The target is a STAS domain-containing protein from Geobacter.

Target sequence: MPEHADTTARIALSGNWSICCVTDRLSELTTHLGSLLAGREADASTSREICVRDVESIDASGCQLLAVFLRHLRRHGFAPTIVNQPEHVRSSMAMLGFDAELEGTGV

Starting antibody Fv, numbered sequentially along each chain: VH: EVQLQQSGAELVRPGASVKLSCTASGFTIKTNLIHWVKQRPEQGLEWIGRIFAGLDKIRYAPKFQDKATITADTSSNTAYLQLSSLTSEDTAVYYCTRQAVFDYEPGNYWGQGTTLTVSS VL: DIQMTQTTSSLSASLGDRVTISCRASQDVGGLLNWYQQKPDGTVKLLIYYADELESGVPSRFSGSGSGTDYSLTISNLEQEDIATYFCQQDFYTPLTFGGGTKLEIK

Co-folded model of the target and the binder:
């Protein structure tokens, strides 16, 4: 089952990650974390791709929320990697001091 | 105020089934993990399983996979543990517990426990 | 299954003492280690999560430490209400497993 090795291997984030909308984003991240924690198995892959292709906008509040999400994944033994970064996401996070988080080694 | 209220003590015969309930107040089970734990004096604490009610995603300890059925009803904010084919080994106190998804939410809570006695 | 061992099943101490309760995992649990207190009436509450993080509302005289396979709970300035049984629990691999407990009594 090569294309189906872990149905939770990629987490797709989308929408507006600005202060006006971070509460909705937090609710979505809570669902992702709850699903991962509920389905945790000893022999399961720990690698998780966090796809940000469809993130429309992001400010400091959104960056902080994403950083907290990555921290929780790592504390639960997952290895998250940010993938498919649009230029506006990468440049906003770099300008706001979160560029280490984008490189997948921002532990 | 956050609480998990469990159903009352049960006295049942071997071979029967029982369904225990765990009703949450002060938070929604839809966005939290609910665990079930069995306690016997000689066996200590045993994890039965957990449910993420928002997605109906359930995980059982292998020992309980053919004994226990965990369900939830988000409209009544209640989780359930059904135990089948009861034997004297099922005599125990059963706890439900809440695990927060983010660690800065209000603390994890345990219900008061439900005593199940299986006796002929 | 990960075996959690609390080699001390019973411990007596005086009010005001510092006590340390040990917990060993049969393999590395990545710091995903909780400590619970069960009072004589059966009431259970979480004290410590992630090995060393204090749960909200828990007195600061409780602290946790450890990594890998070796963990401990420390109670400083022991008080009467600390009479309880203390359990460690790993949250890294399913099935989640508990230590056998350490019963704390005041002399």
């Amino acid at each position: 089952m090569p294309e189906h090795a872990d149905t939770t291997a990629r987490i797709a984030l989308s929408g507006n990650w600005s202060i006006c909308c971070v509460t909705d984003r937090l609710s979505e991240l809570t669902t992702h974390l709850g699903s991962l924690l509920a389905g945790r198995e000893a022999d399961a892959s720990t690698s998780r791709e966090i796809c940000v292709r469809d993130v429309e906008s992001i400010d400091a509040s959104g960056c902080q929320l994403l950083a907290v999400f990555l921290r929780h994944l790592r504390r639960h033994g997952f290895a998250p990697t940010i993938v498919n970064q649009p230029e506006h996401v990468r440049s906003s996070m770099a300008m706001l001091g979160f560029d280490a988080e984008l490189e997948g080694t921002g532990v | 105020e956050v609480q998990l209220q469990q159903s009352g003590a049960e006295l049942v015969r071997p071979g029967a089934s029982v369904k225990l309930s765990c009703t949450a107040s002060g938070f929604t089970i839809k966005t939290n993990l609910i665990h079930w734990v069995k306690q016997r004096p000689e066996q200590g604490l045993e994890w039965i399983g957990r449910i993420f009610a928002g997605l109906d995603k359930i995980r059982y300890a292998p020992k309980f996979q053919d004994k226990a059925t965990i369900t939830a009803d988000t409209s009544s904010n209640t989780a359930y543990l059904q135990l089948s084919s009861l034997t004297s080994e099922d005599t125990a106190v059963y706890y439900c517990t809440r695990q927060a998804v983010f660690d800065y939410e209000p603390g994890n809570y345990w219900g008061q426990g439900t005593t199940l006695t299986v006796s002929s | 299954d990960i075996q959690m061992t609390q080699t001390t099943s019973s411990l007596s101490a005086s009010l005001g003492d510092r006590v340390t309760i040990s917990c060993r995992a049969s393999q590395d649990v990545g710091g995903l280690l909780n400590w619970y207190q069960q009072k004589p009436d059966g009431t259970v509450k979480l004290l410590i999560y992630y090995a060393d993080e204090l749960e909200s509302g828990v007195p600061s005289r409780f602290s946790g430490s450890g990594s890998g396979t070796d963990y401990s709970l420390t109670i400083s300035n022991l008080e009467q209400e600390d009479i309880a049984t203390y359990f460690c629990q790993q949250d890294f691999y399913t099935p989640l497993t508990f230590g056998g407990g350490t019963k704390l009594e005041i002399k």

Every structure and every shift in binding below comes from computation, not from measurement.

Q: Which direction is binding predicted to move with heavy-chain V101A?

A: Downward, so the starting design remains the baseline. In CDR-H3, the valine rests against T30, L33 and G34 of a target helix. Alanine only grazes these residues, along with target L37 and H72. Because glycine has no side chain, it probably leaves a hollow in the helix surface that valine can fill and alanine cannot.

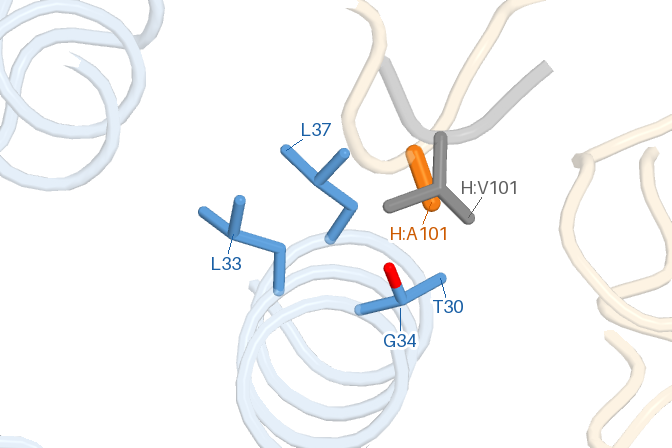
Heavy-chain V101A beside target T30, L33, G34 and L37, with the old side chain gray, the new one orange and target residues blue. In every panel, a dashed line is a polar contact in that particular model; the discussion ignores those that don't recur across predictions.

Q: Would heavy-chain R50W be a step backward for this binder?

A: Yes, predicted binding worsens sharply, and the swap is dropped. This CDR-H2 arginine lies against target A38 and hydrogen-bonds to the backbone of L37, A38 and R40, where the helix gives way to a loop. Helix ends like this expose carbonyl oxygens, which suit arginine. The mutant cannot be placed reliably on the target, plausibly because a rigid, bulky tryptophan cannot reproduce those bonds.

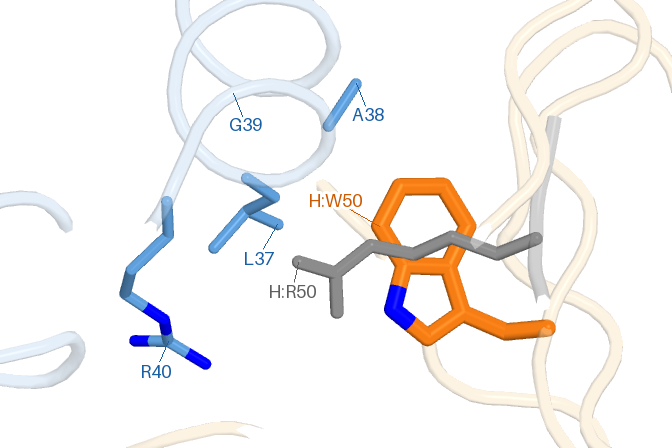
Heavy-chain R50W with target L37, A38, G39 and R40.

Q: Is the heavy-chain L33I mutant worth synthesizing if my goal is tighter binding?

A: Yes, likely worth it: predicted binding improves, and this becomes the baseline. Both side chains at this CDR-H1 position sit against target L37 and A38, so the contacts alone do not explain the gain. Isoleucine branches closer to the backbone and may fit the same nonpolar patch more snugly.

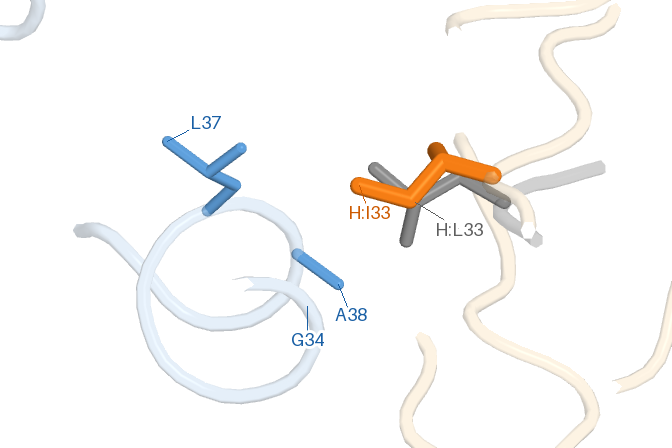
Heavy-chain L33I near target G34, L37 and A38.

Q: Which way does computed binding go with light-chain F92L?

A: Nowhere; it stays about flat, and the baseline keeps phenylalanine. That CDR-L3 residue touches target G77 and uses its own backbone to hydrogen-bond to target R40. Leucine merely brushes target R40 and H76. The ring's contacts with these target loops appear to contribute little.

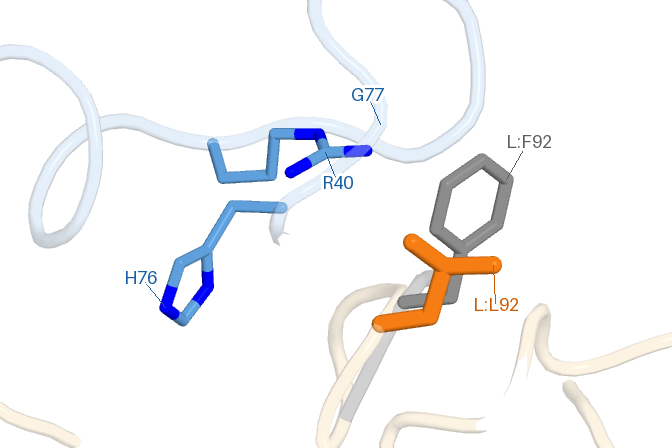
Light-chain F92L with target R40, H76 and G77.

Q: Would heavy-chain L55A together with light-chain D91P set this binder back?

A: No, the prediction is more like standing still, and neither swap is kept. In CDR-H2, leucine touches target T31, whereas alanine touches S35. In CDR-L3, the aspartate has no lasting contact, and proline just reaches target R40.

Elsewhere, heavy-chain K57 loses its hydrogen bonds to target S35, and light-chain L32 leaves target H76. In return, heavy-chain F52 meets target A38, light-chain F92 meets target H76, and light-chain Y50 bonds to the backbone of target R75. Gains and losses may cancel, though neither swap can be judged separately.

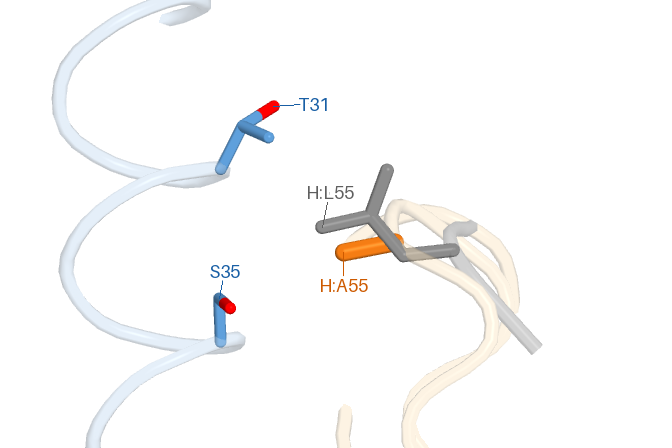
Heavy-chain L55A beside target T31 and S35.

Q: If I want tighter binding, is heavy-chain K57I worth making?

A: Probably not; predicted binding looks unchanged, so the baseline stands. The CDR-H2 lysine lies against target S35 and G39 and hydrogen-bonds to the serine's side chain and backbone. Isoleucine gives up those bonds and rests on target S35 and A38. Meanwhile, the backbone of heavy-chain V101 gains a bond to target H72, and light-chain F92 leaves target G77. The lysine's polar contacts seem replaceable.

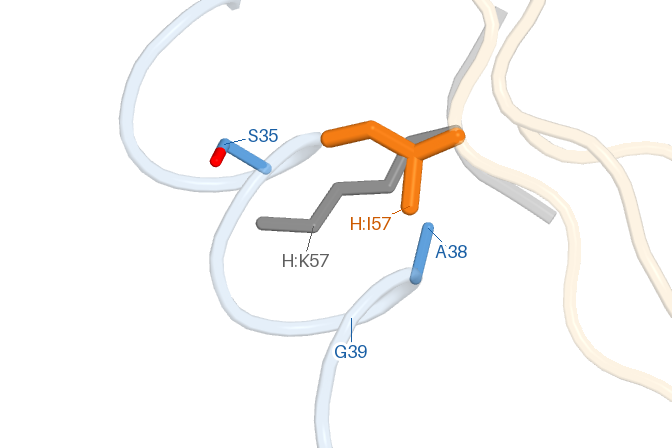
Heavy-chain K57I with target S35, A38 and G39.

Q: Which direction does modelled binding take with light-chain L32D and F92T combined?

A: Downward, and both are discarded. In CDR-L1, leucine's contact with target H76 gives way to an aspartate salt bridge with target R40. Threonine in CDR-L3 only skims target R40 and A42, losing the backbone bond to R40 and the contact with G77. Heavy-chain D103 also gains a salt bridge, to target R71. The new charge pairs may not repay the lost packing and the cost of shedding water, but the blame cannot be assigned to either swap.

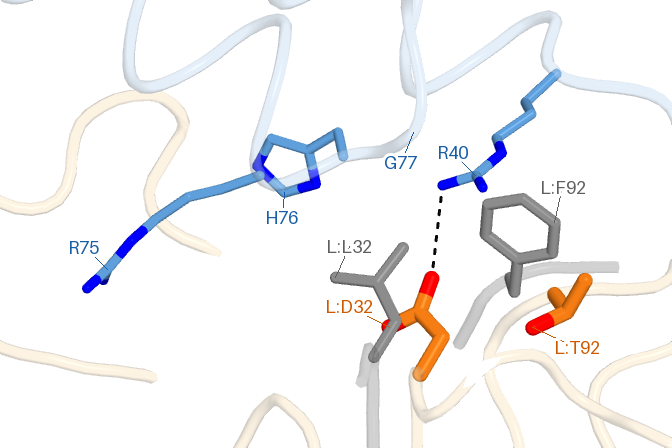
Light-chain F92T and L32D among target R40, R75, H76 and G77.

Q: Would heavy-chain I33P plus light-chain L32V be a step backward?

A: Yes, a large one in the prediction, and the baseline is unchanged. Heavy-chain I33 normally covers target L37 and A38, and light-chain L32 meets target H76. The mutant yields no trustworthy bound structure, so its contacts are unknown. Proline could distort CDR-H1, and the shorter valine could fall short of the histidine; either or both may be responsible.

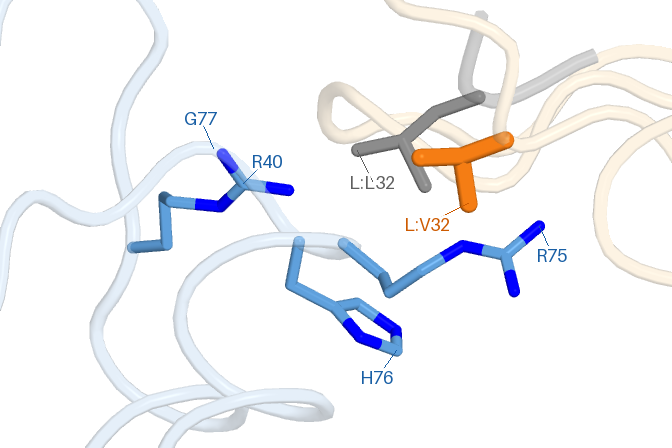
Light-chain L32V near target R40, R75, H76 and G77.

Q: Does heavy-chain R59T merit synthesis as a route to tighter binding?

A: Probably not; computed binding is about the same, and arginine stays. This CDR-H2 residue touches target G39 and forms a salt bridge with E41 in the same loop. Threonine instead hydrogen-bonds to the backbone of target A38. The new bond may compensate, or the salt bridge may be worth little, as is common for charge pairs exposed to water.

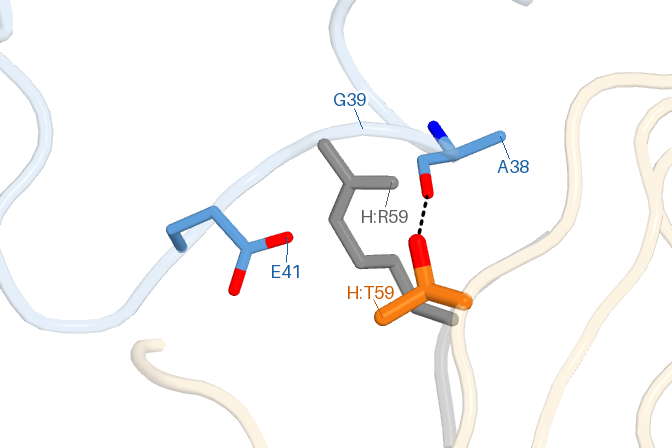
Heavy-chain R59T with target A38, G39 and E41.

Q: Where does light-chain Y50K send predicted binding?

A: Downward, so tyrosine is retained. The CDR-L2 ring lies against target R75 and H76, with a hydrogen bond to H76. Lysine still touches R75 but bonds to the backbone of target R74, and the salt bridge from light-chain E53 to target R75 disappears.

The wider interface shifts too. Heavy-chain K57 and R59 leave target G39, heavy-chain Y104 meets target V68, and new hydrogen bonds join the heavy-chain V101 backbone to target H76 and light-chain Y49 to target R75. A positive charge is probably a poor substitute for an aromatic ring beside these arginines.

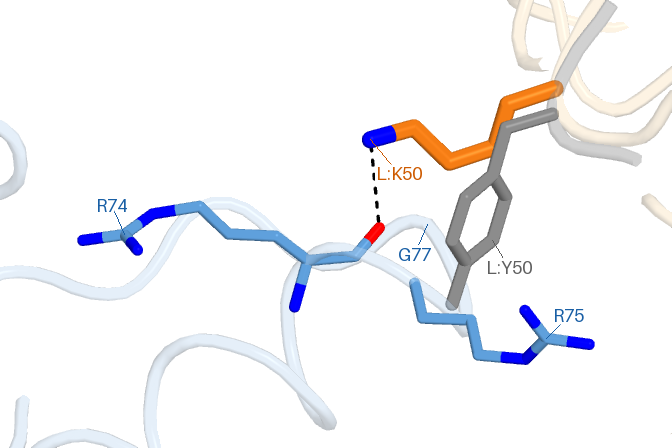
Light-chain Y50K near target R74, R75 and G77, with the old binder overlaid on the new pose.

Q: Would heavy-chain K57L cost this binder ground?

A: Yes, binding is predicted to worsen, and the swap is rejected. Leucine trades the lysine's hydrogen bonds to target S35 and contact with G39 for packing against S35 and A38. Isoleucine does the same at no apparent cost, so those lost bonds are not a sufficient explanation. Here light-chain Y50 also loses its hydrogen bond to target H76, hinting that leucine's shape seats the antibody differently.

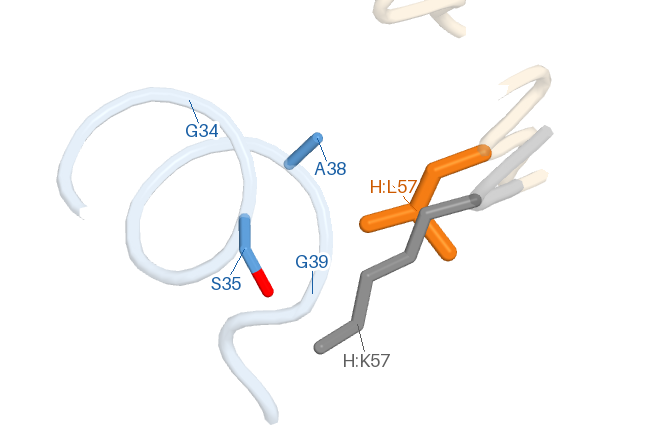
Heavy-chain K57L beside target G34, S35, A38 and G39.

Q: Is the heavy-chain Y104F mutant worth making for tighter binding?

A: Yes, it is expected to bind better, and it becomes the baseline, keeping heavy-chain L33I. The CDR-H3 tyrosine has no persistent target contact, while phenylalanine lightly touches target L26 and V68. Removing the hydroxyl plausibly makes the ring more comfortable beside these nonpolar residues, although such faint contact is thin evidence. The gain comes despite heavy-chain K57 losing its bond to the backbone of target S35.

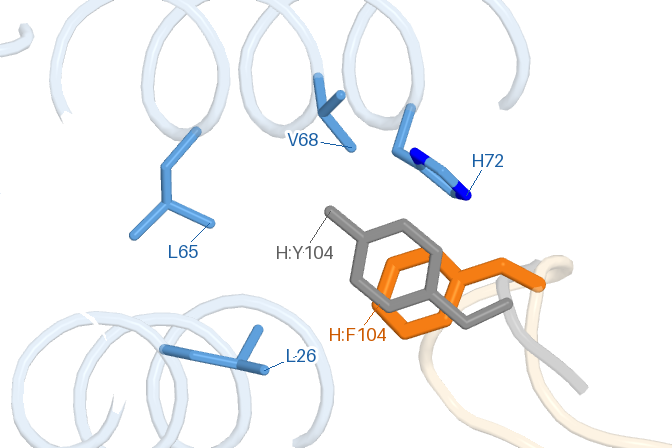
Heavy-chain Y104F with target L26, L65, V68 and H72.

Q: Which direction is binding expected to move with heavy-chain E105P?

A: Downward, and glutamate stays. Neither residue at this CDR-H3 position holds a contact with the target, so the effect is probably indirect, with proline constraining the loop. Nearby heavy-chain D103 loses a hydrogen bond and packing with target H72, and the light-chain D91 backbone loses a bond to target R40. Heavy-chain T31, K57 and F104 gain contacts with target T30, the S35 backbone and H72, respectively, but these apparently do not compensate.

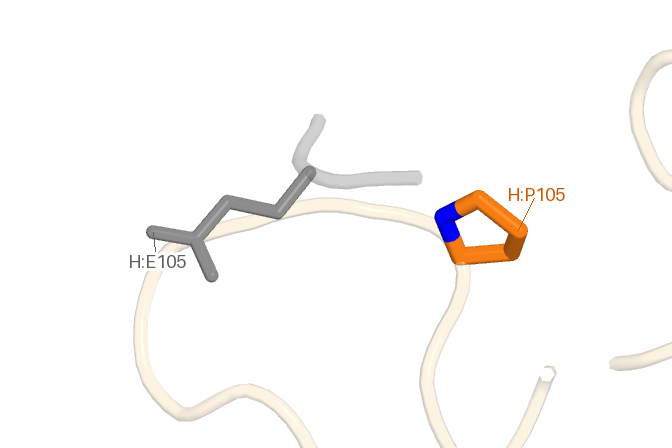
Heavy-chain E105P, with the old binder overlaid on the new pose and no target residue near enough to draw.

Q: Would heavy-chain Q99L be a step backward for this binder?

A: Yes, modelled binding falls steeply, and the baseline holds. The CDR-H3 glutamine only grazes target L37 and H76, yet the leucine mutant has no dependable placement on the target. Those light contacts do not explain so large a loss. Glutamine's polar amide may help support the loop from within the antibody.

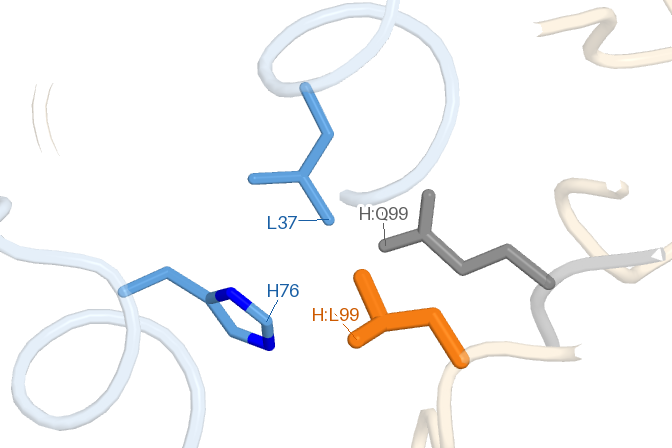
Heavy-chain Q99L near target L37 and H76.

Q: With heavy-chain F104 now in place, is heavy-chain K57I worth synthesizing?

A: Probably not; predicted binding again looks unchanged, and the swap is left out. In this baseline, lysine hydrogen-bonds to target S35 and lies against S35, A38 and G39. Isoleucine keeps only the packing with S35 and A38, while heavy-chain R59 stops packing against target E41. A suitably shaped nonpolar residue seems to serve about as well as lysine.

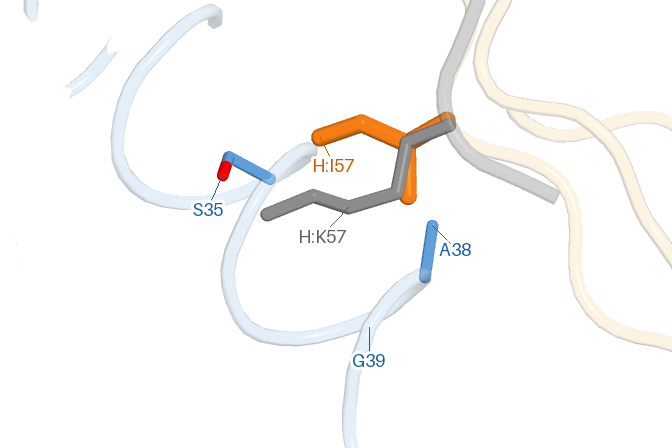
Heavy-chain K57I beside target S35, A38 and G39.

Q: Which way does predicted binding move with heavy-chain G54K and K57V together?

A: Upward, and both CDR-H2 swaps join the baseline. Glycine has no stable contact, whereas the new lysine lies along target T31 and hydrogen-bonds to it. Valine at 57 keeps the packing with target S35 and A38 but loses the S35 bond and the G39 contact. The added hold on T31 is an appealing explanation, yet valine may also fit better, and neither swap is tested alone.

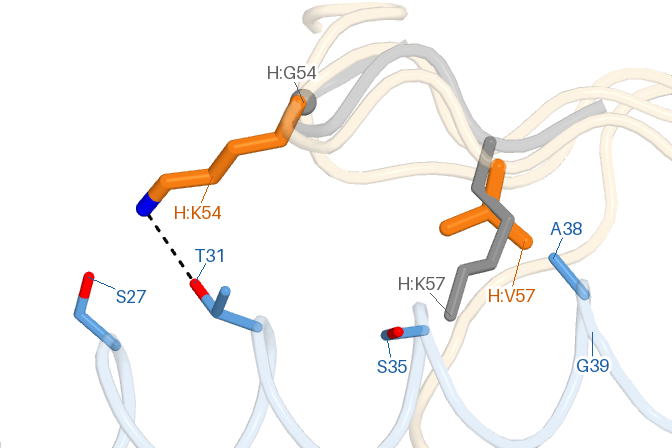
Heavy-chain K57V and G54K with target S27, T31, S35, A38 and G39.

Q: Would heavy-chain Q99L paired with light-chain G30R be a setback?

A: Yes, computed binding worsens, and neither is carried forward. Leucine loses glutamine's faint touch on target L37, and neither glycine nor arginine in CDR-L1 engages the target consistently. Heavy-chain V57 leaves target S35, while contact with target G34 passes from heavy-chain V101 to heavy-chain I33. This fits a supporting role for the glutamine. The loss is milder than with Q99L alone, but the baseline differs, so the arginine cannot be credited with a rescue.

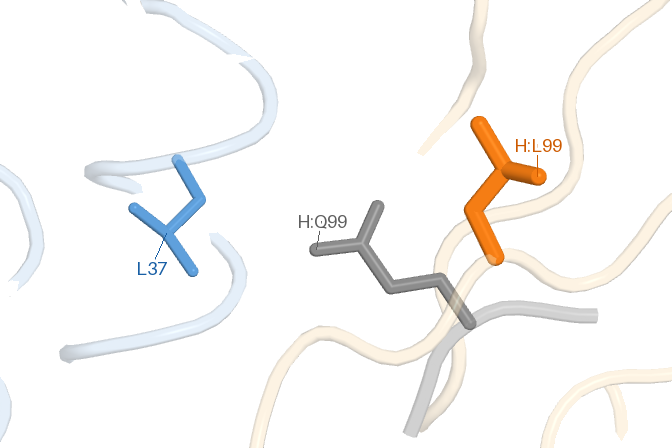
Heavy-chain Q99L beside target L37.

Q: Is a mutant with heavy-chain F52L and R59A worth synthesizing for tighter binding?

A: No, it is predicted to bind far worse, and the baseline stays. In CDR-H2, F52 spans target T31, G34 and S35. Heavy-chain R59 rests against target G39 and E41, bonding to the former's backbone and pairing with the latter's charge. No reliable complex emerges for the mutant. The earlier tolerance of R59T casts suspicion on the lost ring, but alanine also lacks threonine's hydroxyl, so both swaps may matter.

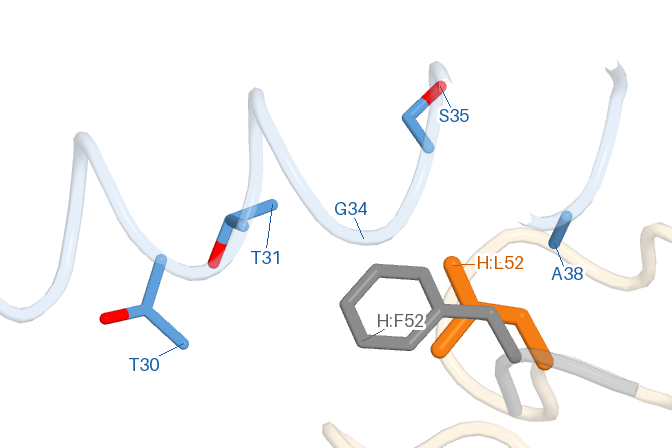
Heavy-chain F52L with target T30, T31, G34, S35 and A38.

The best design carries heavy-chain L33I, G54K, K57V and Y104F, with the light chain unchanged. It is predicted to bind far better than the start, and its interface is modelled with confidence.

Final sequence: VH: EVQLQQSGAELVRPGASVKLSCTASGFTIKTNIIHWVKQRPEQGLEWIGRIFAKLDVIRYAPKFQDKATITADTSSNTAYLQLSSLTSEDTAVYYCTRQAVFDFEPGNYWGQGTTLTVSS VL: DIQMTQTTSSLSASLGDRVTISCRASQDVGGLLNWYQQKPDGTVKLLIYYADELESGVPSRFSGSGSGTDYSLTISNLEQEDIATYFCQQDFYTPLTFGGGTKLEIK

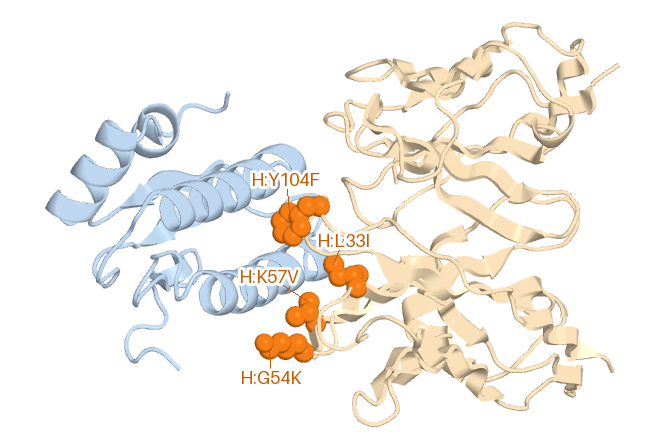
The whole final complex, with the target pale blue, the binder pale orange and side chains that differ from the start as orange spheres.

The predictions favor a binder that covers this target's helices with well-fitted nonpolar side chains. Heavy-chain F102, never swapped, sits among target L26, L29, T30, L33, V68, F69 and H72. Nearby, heavy-chain 104 favors phenylalanine over tyrosine against target L26 and V68, and heavy-chain 101 favors valine over alanine. Heavy-chain 33 favors isoleucine against target L37 and A38, and the ring of heavy-chain F52 is probably worth keeping.

Around that core, the predictions favor arginine at heavy-chain 50 for the backbone at the helix end, and tyrosine at light-chain 50 for target R75 and H76. Heavy-chain K54 and V57 are favored as a pair along target T31, S35 and A38. There is some latitude, since heavy-chain 57 accepts isoleucine in place of lysine, heavy-chain 59 accepts threonine, and light-chain 92 accepts leucine.

The computed results argue against tryptophan at heavy-chain 50, lysine at light-chain 50, leucine at heavy-chain 57, and trading light-chain packing for a salt bridge. They also warn against leucine at heavy-chain 99 and proline at heavy-chain 105, positions that have little or no contact with the target but may shape the loop that does.